# Nanobody mutants against a helix-turn-helix protein

The target is a helix-turn-helix domain-containing protein from Alphaproteobacteria.

Target sequence: MDGAVARAVKLINDGALDAESVVSLAMRLGISSRHLARLFERYVGATPRQLAKTLRVQRAKRLLDAGGRTMTDIAFQAGFGSLRRFNAAFAEFYGRAPSSLRAKKNRG

Starting nanobody, numbered sequentially along the chain: EVQLVESGGGQVETGGSLRLSCQASGSISSIGRMAWFRQRPGKEREFVATIFSSDGYITYGSSVKGRFTISRDNAKSTVYLQMNSLKPEDTAVYYCYAKKDGLASWGQGTQVTVSS

Backbone model:
Amino acid sequence: MDGAVARAVKLINDGALDAESVVSLAMRLGISSRHLARLFERYVGATPRQLAKTLRVQRAKRLLDAGGRTMTDIAFQAGFGSLRRFNAAFAEFYGRAPSSLRAKKNRG
Amino acid sequence: EVQLVESGGGQVETGGSLRLSCQASGSISSIGRMAWFRQRPGKEREFVATIFSSDGYITYGSSVKGRFTISRDNAKSTVYLQMNSLKPEDTAVYYCYAKKDGLASWGQGTQVTVSS
Repeated sequence: MDGAVARAVKLINDGALDAESVVSLAMRLGISSRHLARLFERYVGATPRQLAKTLRVQRAKRLLDAGGRTMTDIAFQAGFGSLRRFNAAFAEFYGRAPSSLRAKKNRG
Repeated sequence: EVQLVESGGGQVETGGSLRLSCQASGSISSIGRMAWFRQRPGKEREFVATIFSSDGYITYGSSVKGRFTISRDNAKSTVYLQMNSLKPEDTAVYYCYAKKDGLASWGQGTQVTVSS
């Protein structure tokens, strides 16, 4: 994987696109936003924002599976800005609402 | 898991200064970003400042830029928020934030009250 792409993925995972634009991310990497877009197309197969969304949903699923958290806590710990956005993105990825995947009350 | 403990809040007059501290403990070796957020009365939690571990990059919310400074002491796993030229609208609960492996951890918050 290209060194710039690896650095971009790490920064996205650390929340760069939570706080700043793709243009700003590209500037931090020393490349144009167009060049970053080409690298992501080639090596990732998704845009930087799509990757950020995927990572948030995957983190949310892991938190959901671990149990012991409210849906609000899961959303914010996974990096979503609101419960509404969490529900929408989760349903898009998993075909069902987050609450429908949780066992009815922890059995035990 | 990361635990965050804020300190340094309190009451101060308009124009005054306060310094907030947040110490991270637990599994802290791979924290990628630390930040401050605040929640003003009747408002949603809003971004204040952040600092990234990998490149030291810093950014501020527009309402605090030029007045607040975030800094980090890597040896102590502590992040600071120096708040100068405080205004009544800076009155809020200030939350420390850490992002490790993509997951956010939040402190319990510390109250800052700026009187007229």

All structures and binding effects here are computed, and none has been tested by experiment.

## Mutant 1

Assume G32Y and D101H are introduced into the starting nanobody, the first baseline. Is binding predicted to drop?

Yes, it is predicted to drop. The binder's Gly32 (CDR1) only grazes target Asp14, and its Asp101 (CDR3) grazes target Asn13 and Arg62. The mutant has no reliable pose. Added bulk or lost charge could be responsible, but the two changes cannot be separated.

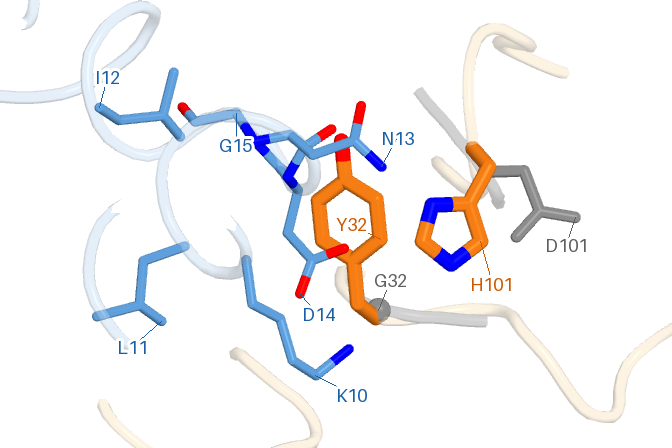
G32Y and D101H laid onto the baseline pose near target Asn13 and Asp14, with old side chains gray, new ones orange and target residues blue. The close-ups each come from a single predicted structure, whose polar contacts are dashed; a bond that most other predictions lack is treated as absent in the text.

## Mutant 2

What is the predicted verdict on L103D: a help, a hindrance, or neither?

A hindrance. Leu103 in CDR3 rests against the target's helical residues Arg59 and Leu63, while the aspartate mutant cannot be placed with confidence. Despite the nearby arginine, this spot seems to prefer a hydrophobic side chain to an acid.

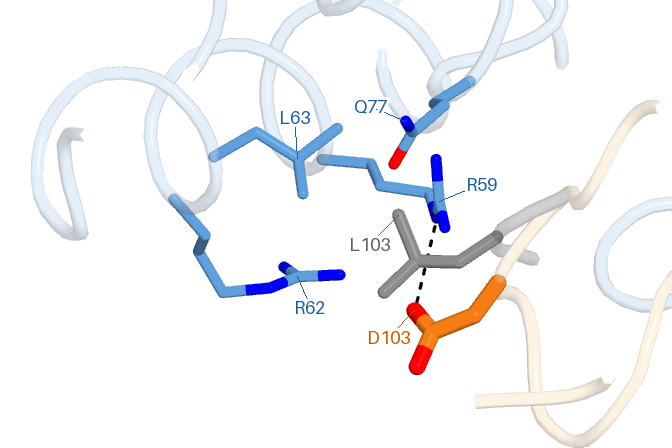
L103D beside target Arg59, Arg62, Leu63 and Gln77.

## Mutant 3

Do F52W and D55F together disrupt the modeled association with the target?

Yes, it is disrupted. In the baseline's CDR2, Phe52 lies against target Asp14, Gly15, Ala16 and Arg28, and Asp55 forms a salt bridge with that arginine. The mutant's placement is uncertain. Tryptophan may crowd the site, and phenylalanine cannot make the salt bridge, so either change could be at fault.

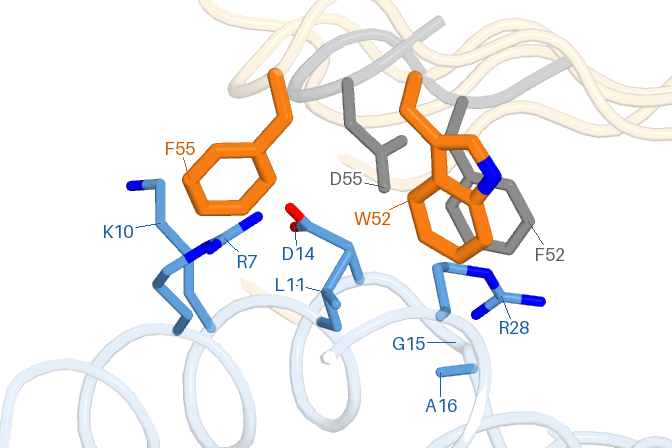
F52W and D55F near target Asp14, Gly15, Ala16 and Arg28.

## Mutant 4

Suppose G32N and G102L are made. Is binding expected to fall?

Yes, it is expected to fall. Gly32 has little contact to lose, but the backbone of Gly102 in CDR3 hydrogen-bonds to target Arg59. No dependable pose emerges. Glycine allows backbone shapes that other residues resist, which could matter at either position.

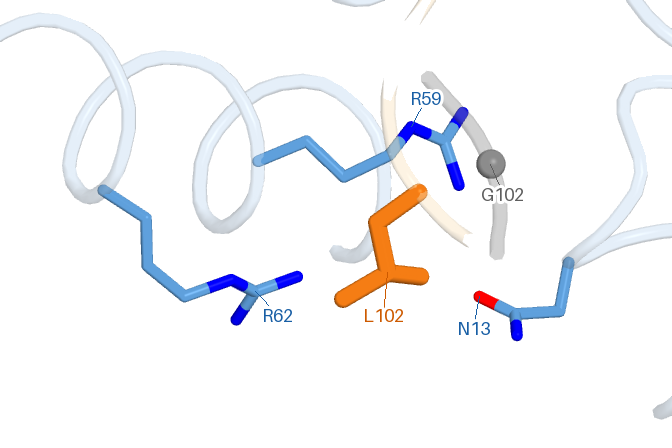
G102L beside target Asn13, Arg59 and Arg62.

## Mutant 5

Would A104D help predicted binding, hinder it, or do neither?

It would hinder it. Ala104 in CDR3 sits against target Gln77, and with aspartate the model finds no convincing fit. A larger, charged group may be hard to accommodate against this helix.

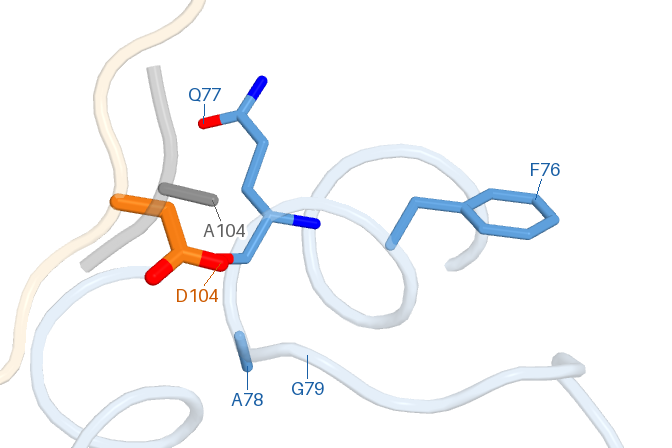
A104D beside target Phe76, Gln77, Ala78 and Gly79.

## Mutant 6

Is R33H predicted to disrupt association?

Yes, the model predicts disruption. Arg33 in CDR1 hydrogen-bonds to the backbone of target Asp14 and forms a salt bridge with Asp18 in the adjoining loop. The mutant has no trustworthy pose. Histidine, shorter and mostly neutral, probably cannot do both jobs.

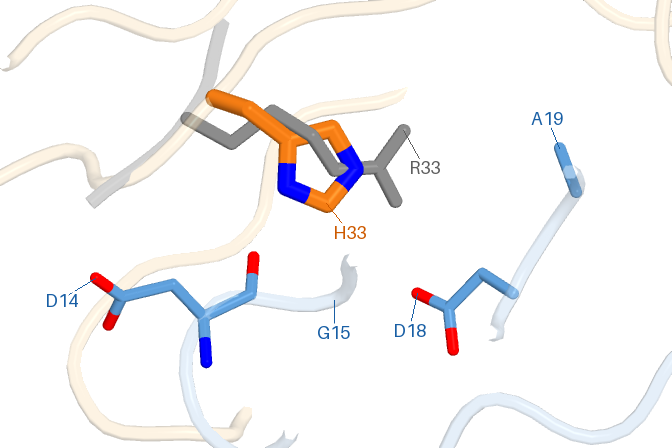
R33H near target Asp14, Gly15 and Asp18.

## Mutant 7

Assume R33Y is introduced. Does predicted binding decline?

Yes, it declines, and the pose is again uncertain. Tyrosine reaches farther than histidine and can donate a hydrogen bond, but it has no positive charge for target Asp18. Both replacements suggest that arginine's charge matters here.

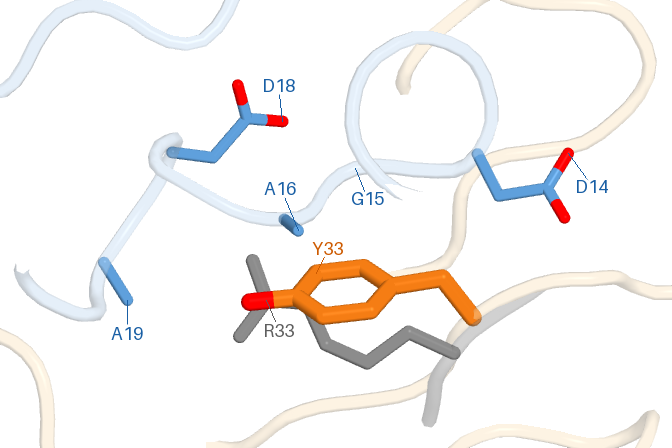
R33Y near target Asp14, Ala16 and Asp18.

## Mutant 8

What is the computed verdict on F52K with L103D: help, hindrance, or neither?

Hindrance. Two hydrophobic residues, Phe52 by target Arg28 and Leu103 by target Leu63, become charged, and no firm pose results. Lysine might be repelled by Arg28, but L103D is already unfavorable alone, so lysine's share is unknown.

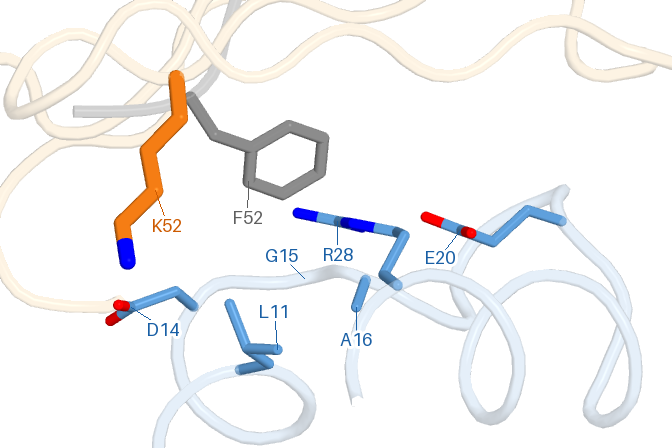
F52K among target Asp14, Ala16, Glu20 and Arg28.

## Mutant 9

Does Y97R disrupt association in the model?

Yes, it does. Tyr97, at the base of CDR3, makes no lasting contact with the target, yet the arginine mutant cannot be confidently positioned. The contacts do not explain this result.

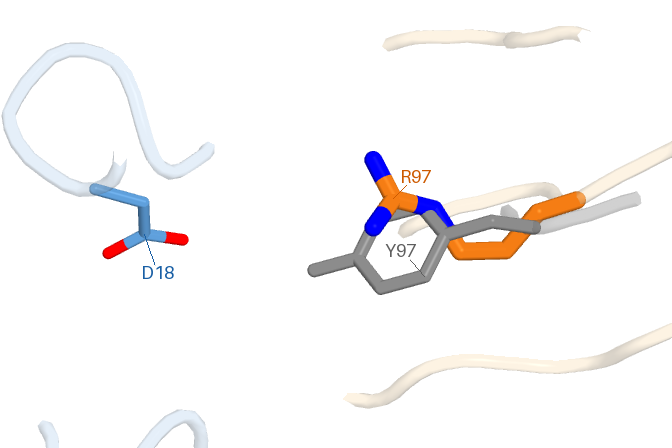
Y97R near target Asp18.

## Mutant 10

Suppose F52L and K99M are introduced. Is binding predicted to weaken?

Yes, it is predicted to weaken. Lys99 in CDR3 leans on target Asp14 and forms a salt bridge with Asp18, though it lies near the like-charged target Arg59. Methionine removes attraction and repulsion alike, while leucine removes the ring at binder position 52. The pose is unresolved, and either change may contribute.

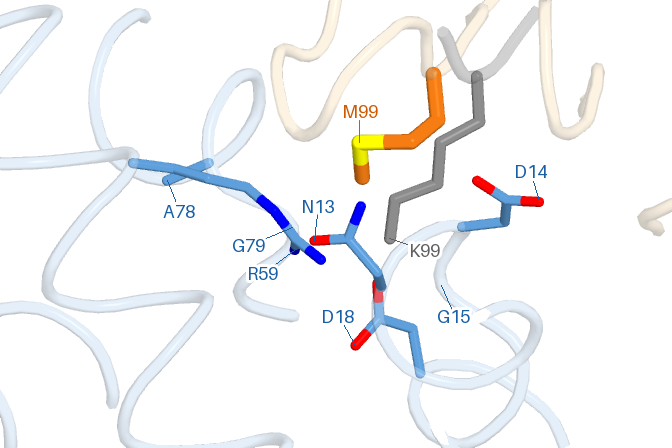
K99M near target Asp14, Asp18 and Arg59.

## Mutant 11

Are R33Y and S54G together a predicted help, a hindrance, or neither?

A hindrance, with no reliable pose. Ser54 in CDR2 only brushes target Lys10 and Leu11. Trimming it to glycine does not rescue R33Y, which gives up the salt bridge to target Asp18 and is unfavorable alone.

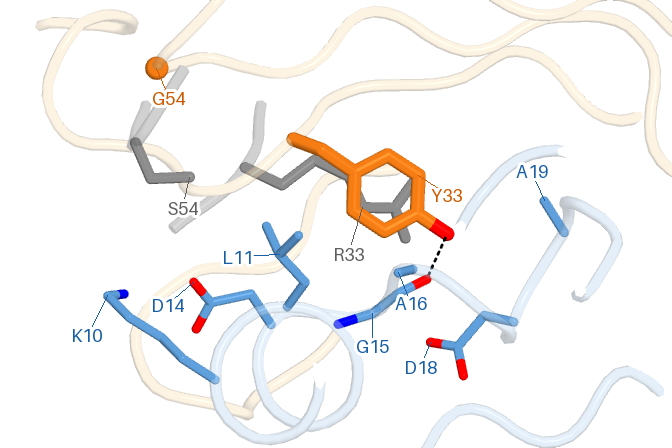
R33Y and S54G near target Lys10, Leu11, Asp14 and Asp18.

## Mutant 12

Is T59S expected to disrupt association?

No, it is expected to promote it. The binder's Thr59 in CDR2 has no steady partner, whereas serine touches Glu20 in the target's loop. The hydrogen bond from binder Arg33 also shifts from the backbone of target Asp14 to that of Gly15. Losing a methyl group may let the small polar side chain settle closer to the glutamate. This mutant becomes the baseline.

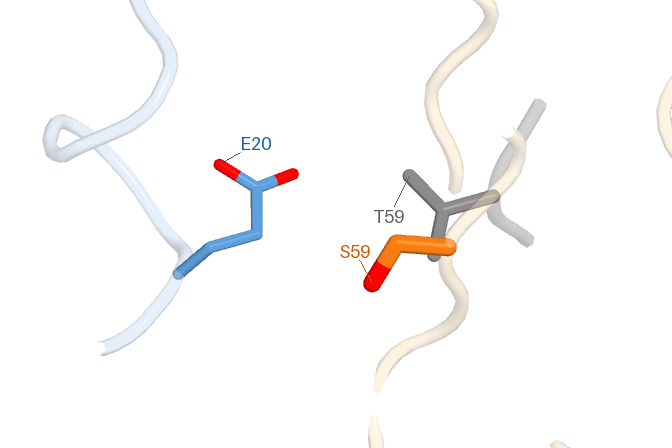
T59S beside target Glu20.

## Mutant 13

Assume F52L is made alone on this baseline. Is binding predicted to drop?

Yes, sharply. Phe52 covers target Asp14, Gly15, Ala16 and Arg28, and the leucine mutant has no convincing pose. Since leucine is also hydrophobic, the ring's flat shape or its attraction to arginine probably matters.

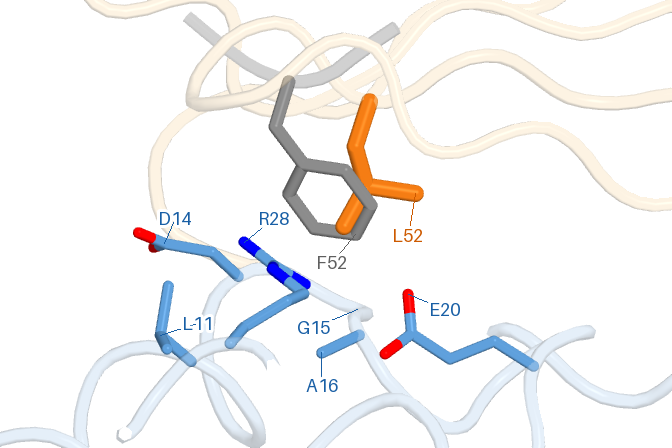
F52L among target Asp14, Gly15, Ala16 and Arg28.

## Mutant 14

What is the predicted verdict on K99R: a help, a hindrance, or neither?

A large help. Arginine keeps lysine's contact with target Asp14 and its salt bridge with Asp18, and adds a hydrogen bond to the backbone of Asn13. Positions 99 and 52 of the binder both lose contact with target Gly15, and target Arg59 remains close. The guanidinium group offers more hydrogen-bond donors than lysine's amine, which plausibly explains the gain. K99R joins T59S in the baseline.

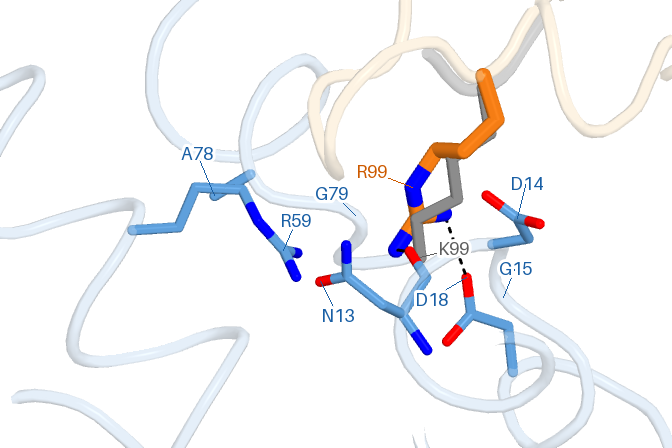
K99R near target Asn13, Asp14, Asp18 and Arg59.

## Mutant 15

Does S59Y disrupt the modeled association?

Yes, severely. In this baseline, the binder's Ser59 hydrogen-bonds to target Glu20. Tyrosine loses that bond and lies against target Ala19 instead. Its hydroxyl, carried at the far end of a ring, is probably out of position for the glutamate.

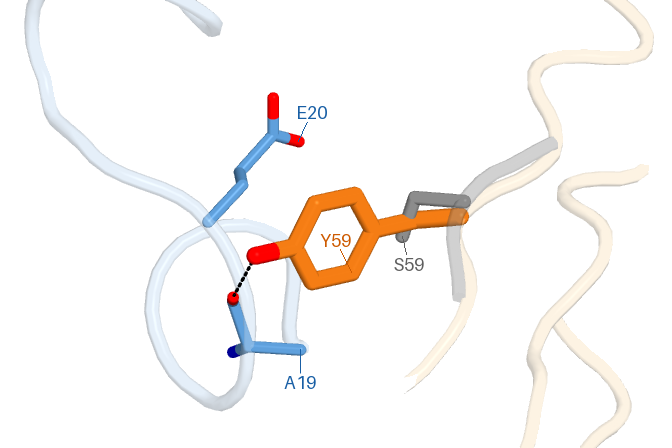
S59Y beside target Ala19 and Glu20.

## Mutant 16

Suppose F52V is introduced. Is binding expected to fall?

Yes, steeply. Phe52 now contacts target Leu11, Asp14, Ala16 and Arg28, and the valine mutant cannot be placed reliably. Like leucine, this smaller aliphatic side chain seems unable to cover the same surface.

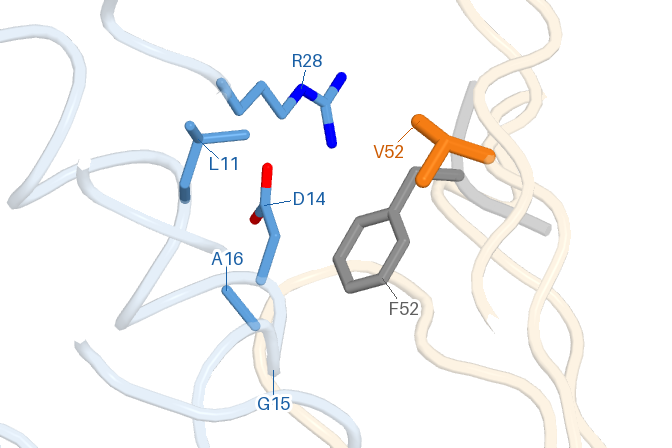
F52V among target Leu11, Asp14, Ala16 and Arg28.

## Mutant 17

Would Y57F with Y97T help predicted binding, hinder it, or do neither?

The pair helps greatly. Phe57 in CDR2 keeps tyrosine's contacts with target Glu20 and Arg28 but gives up a hydrogen bond to Ser24. Tyr97 only skims target Asp18, and threonine has no steady partner. Elsewhere, binder Phe52 regains target Gly15 and binder Ser59 nestles against Glu20, while binder Arg33 loses its packing with Asp14 and its bond to the Gly15 backbone.

The interface may be settling into a better fit, but these contacts do not clearly explain so large a gain, and neither change can be credited alone. Both enter the baseline.

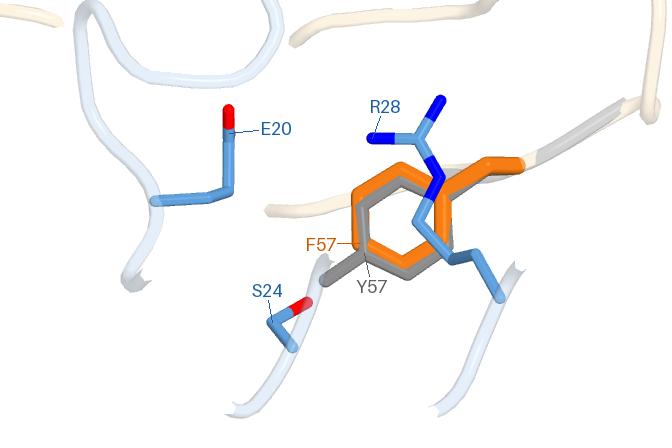
Y57F beside target Glu20, Ser24 and Arg28.

## Mutant 18

Are S59T and R99M together predicted to disrupt association?

Yes, strongly. Threonine at binder position 59 touches target Ala19 in place of Glu20. Met99 still meets target Asp14 but loses the hydrogen bond to Asn13 and the salt bridge with Asp18. Relief from the repulsion of target Arg59 apparently does not make up for the combined losses, though each change's share is unknown.

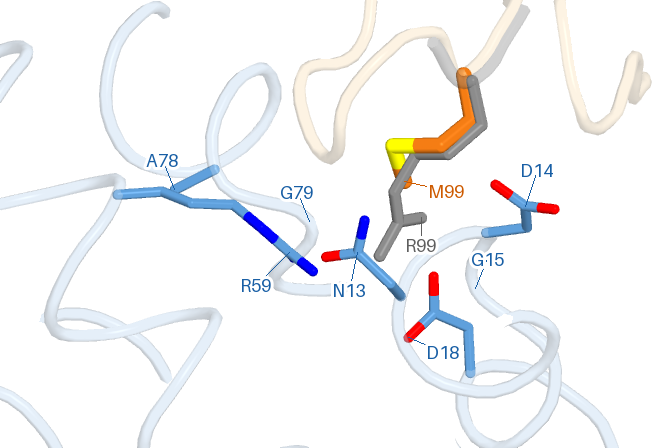
R99M near target Asn13, Asp14, Asp18 and Arg59.

## The resulting design

Mutant 17 is the best overall, carrying Y57F, T59S, Y97T and K99R. Its modeled interface is confident, and its predicted binding is far better than that of the starting nanobody.

Final sequence: EVQLVESGGGQVETGGSLRLSCQASGSISSIGRMAWFRQRPGKEREFVATIFSSDGFISYGSSVKGRFTISRDNAKSTVYLQMNSLKPEDTAVYYCTARKDGLASWGQGTQVTVSS

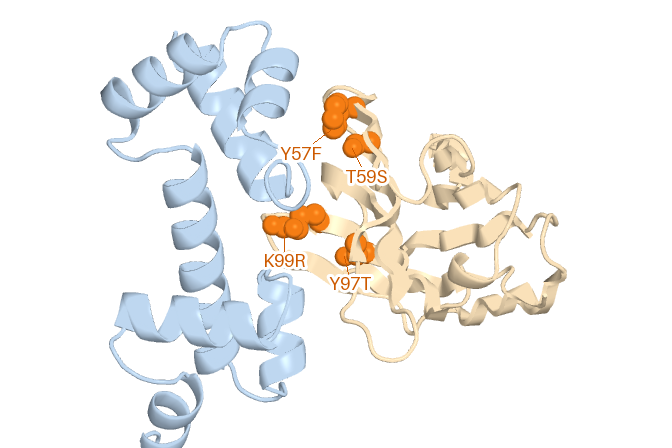
The final complex, with the target pale blue, the binder pale orange and side chains that differ from the start as orange spheres.

## What this target wants from a binder

The predictions favor arginines at binder positions 33 and 99, where they pair with target Asp18 and hydrogen-bond to the backbone at Asp14 and Asn13. In CDR2 they favor phenylalanine at 52, against the target's Leu11, Asp14 to Ala16 and Arg28, and a small serine at 59 beside target Glu20. Phe57 and Thr97 are supported only as a pair.

The favored design also keeps binder Asp55 paired with target Arg28, the Gly102 backbone bonded to target Arg59, and nonpolar Leu103 and Ala104 against the target's Leu63 and Gln77. Its framework adds contacts that no mutant probes: Glu44 with target Arg84, Phe47 with target Ala19, and Arg45 and Trp106 with target Phe76.

In the binder, the predictions argue against histidine or tyrosine at 33, smaller aliphatic residues at 52, tyrosine at 59, arginine at 97, and aspartate at 103 or 104. Replacing the glycines at 32 and 102, Asp55 or the positive charge at 99 also looks unfavorable, but that evidence comes only from double mutants.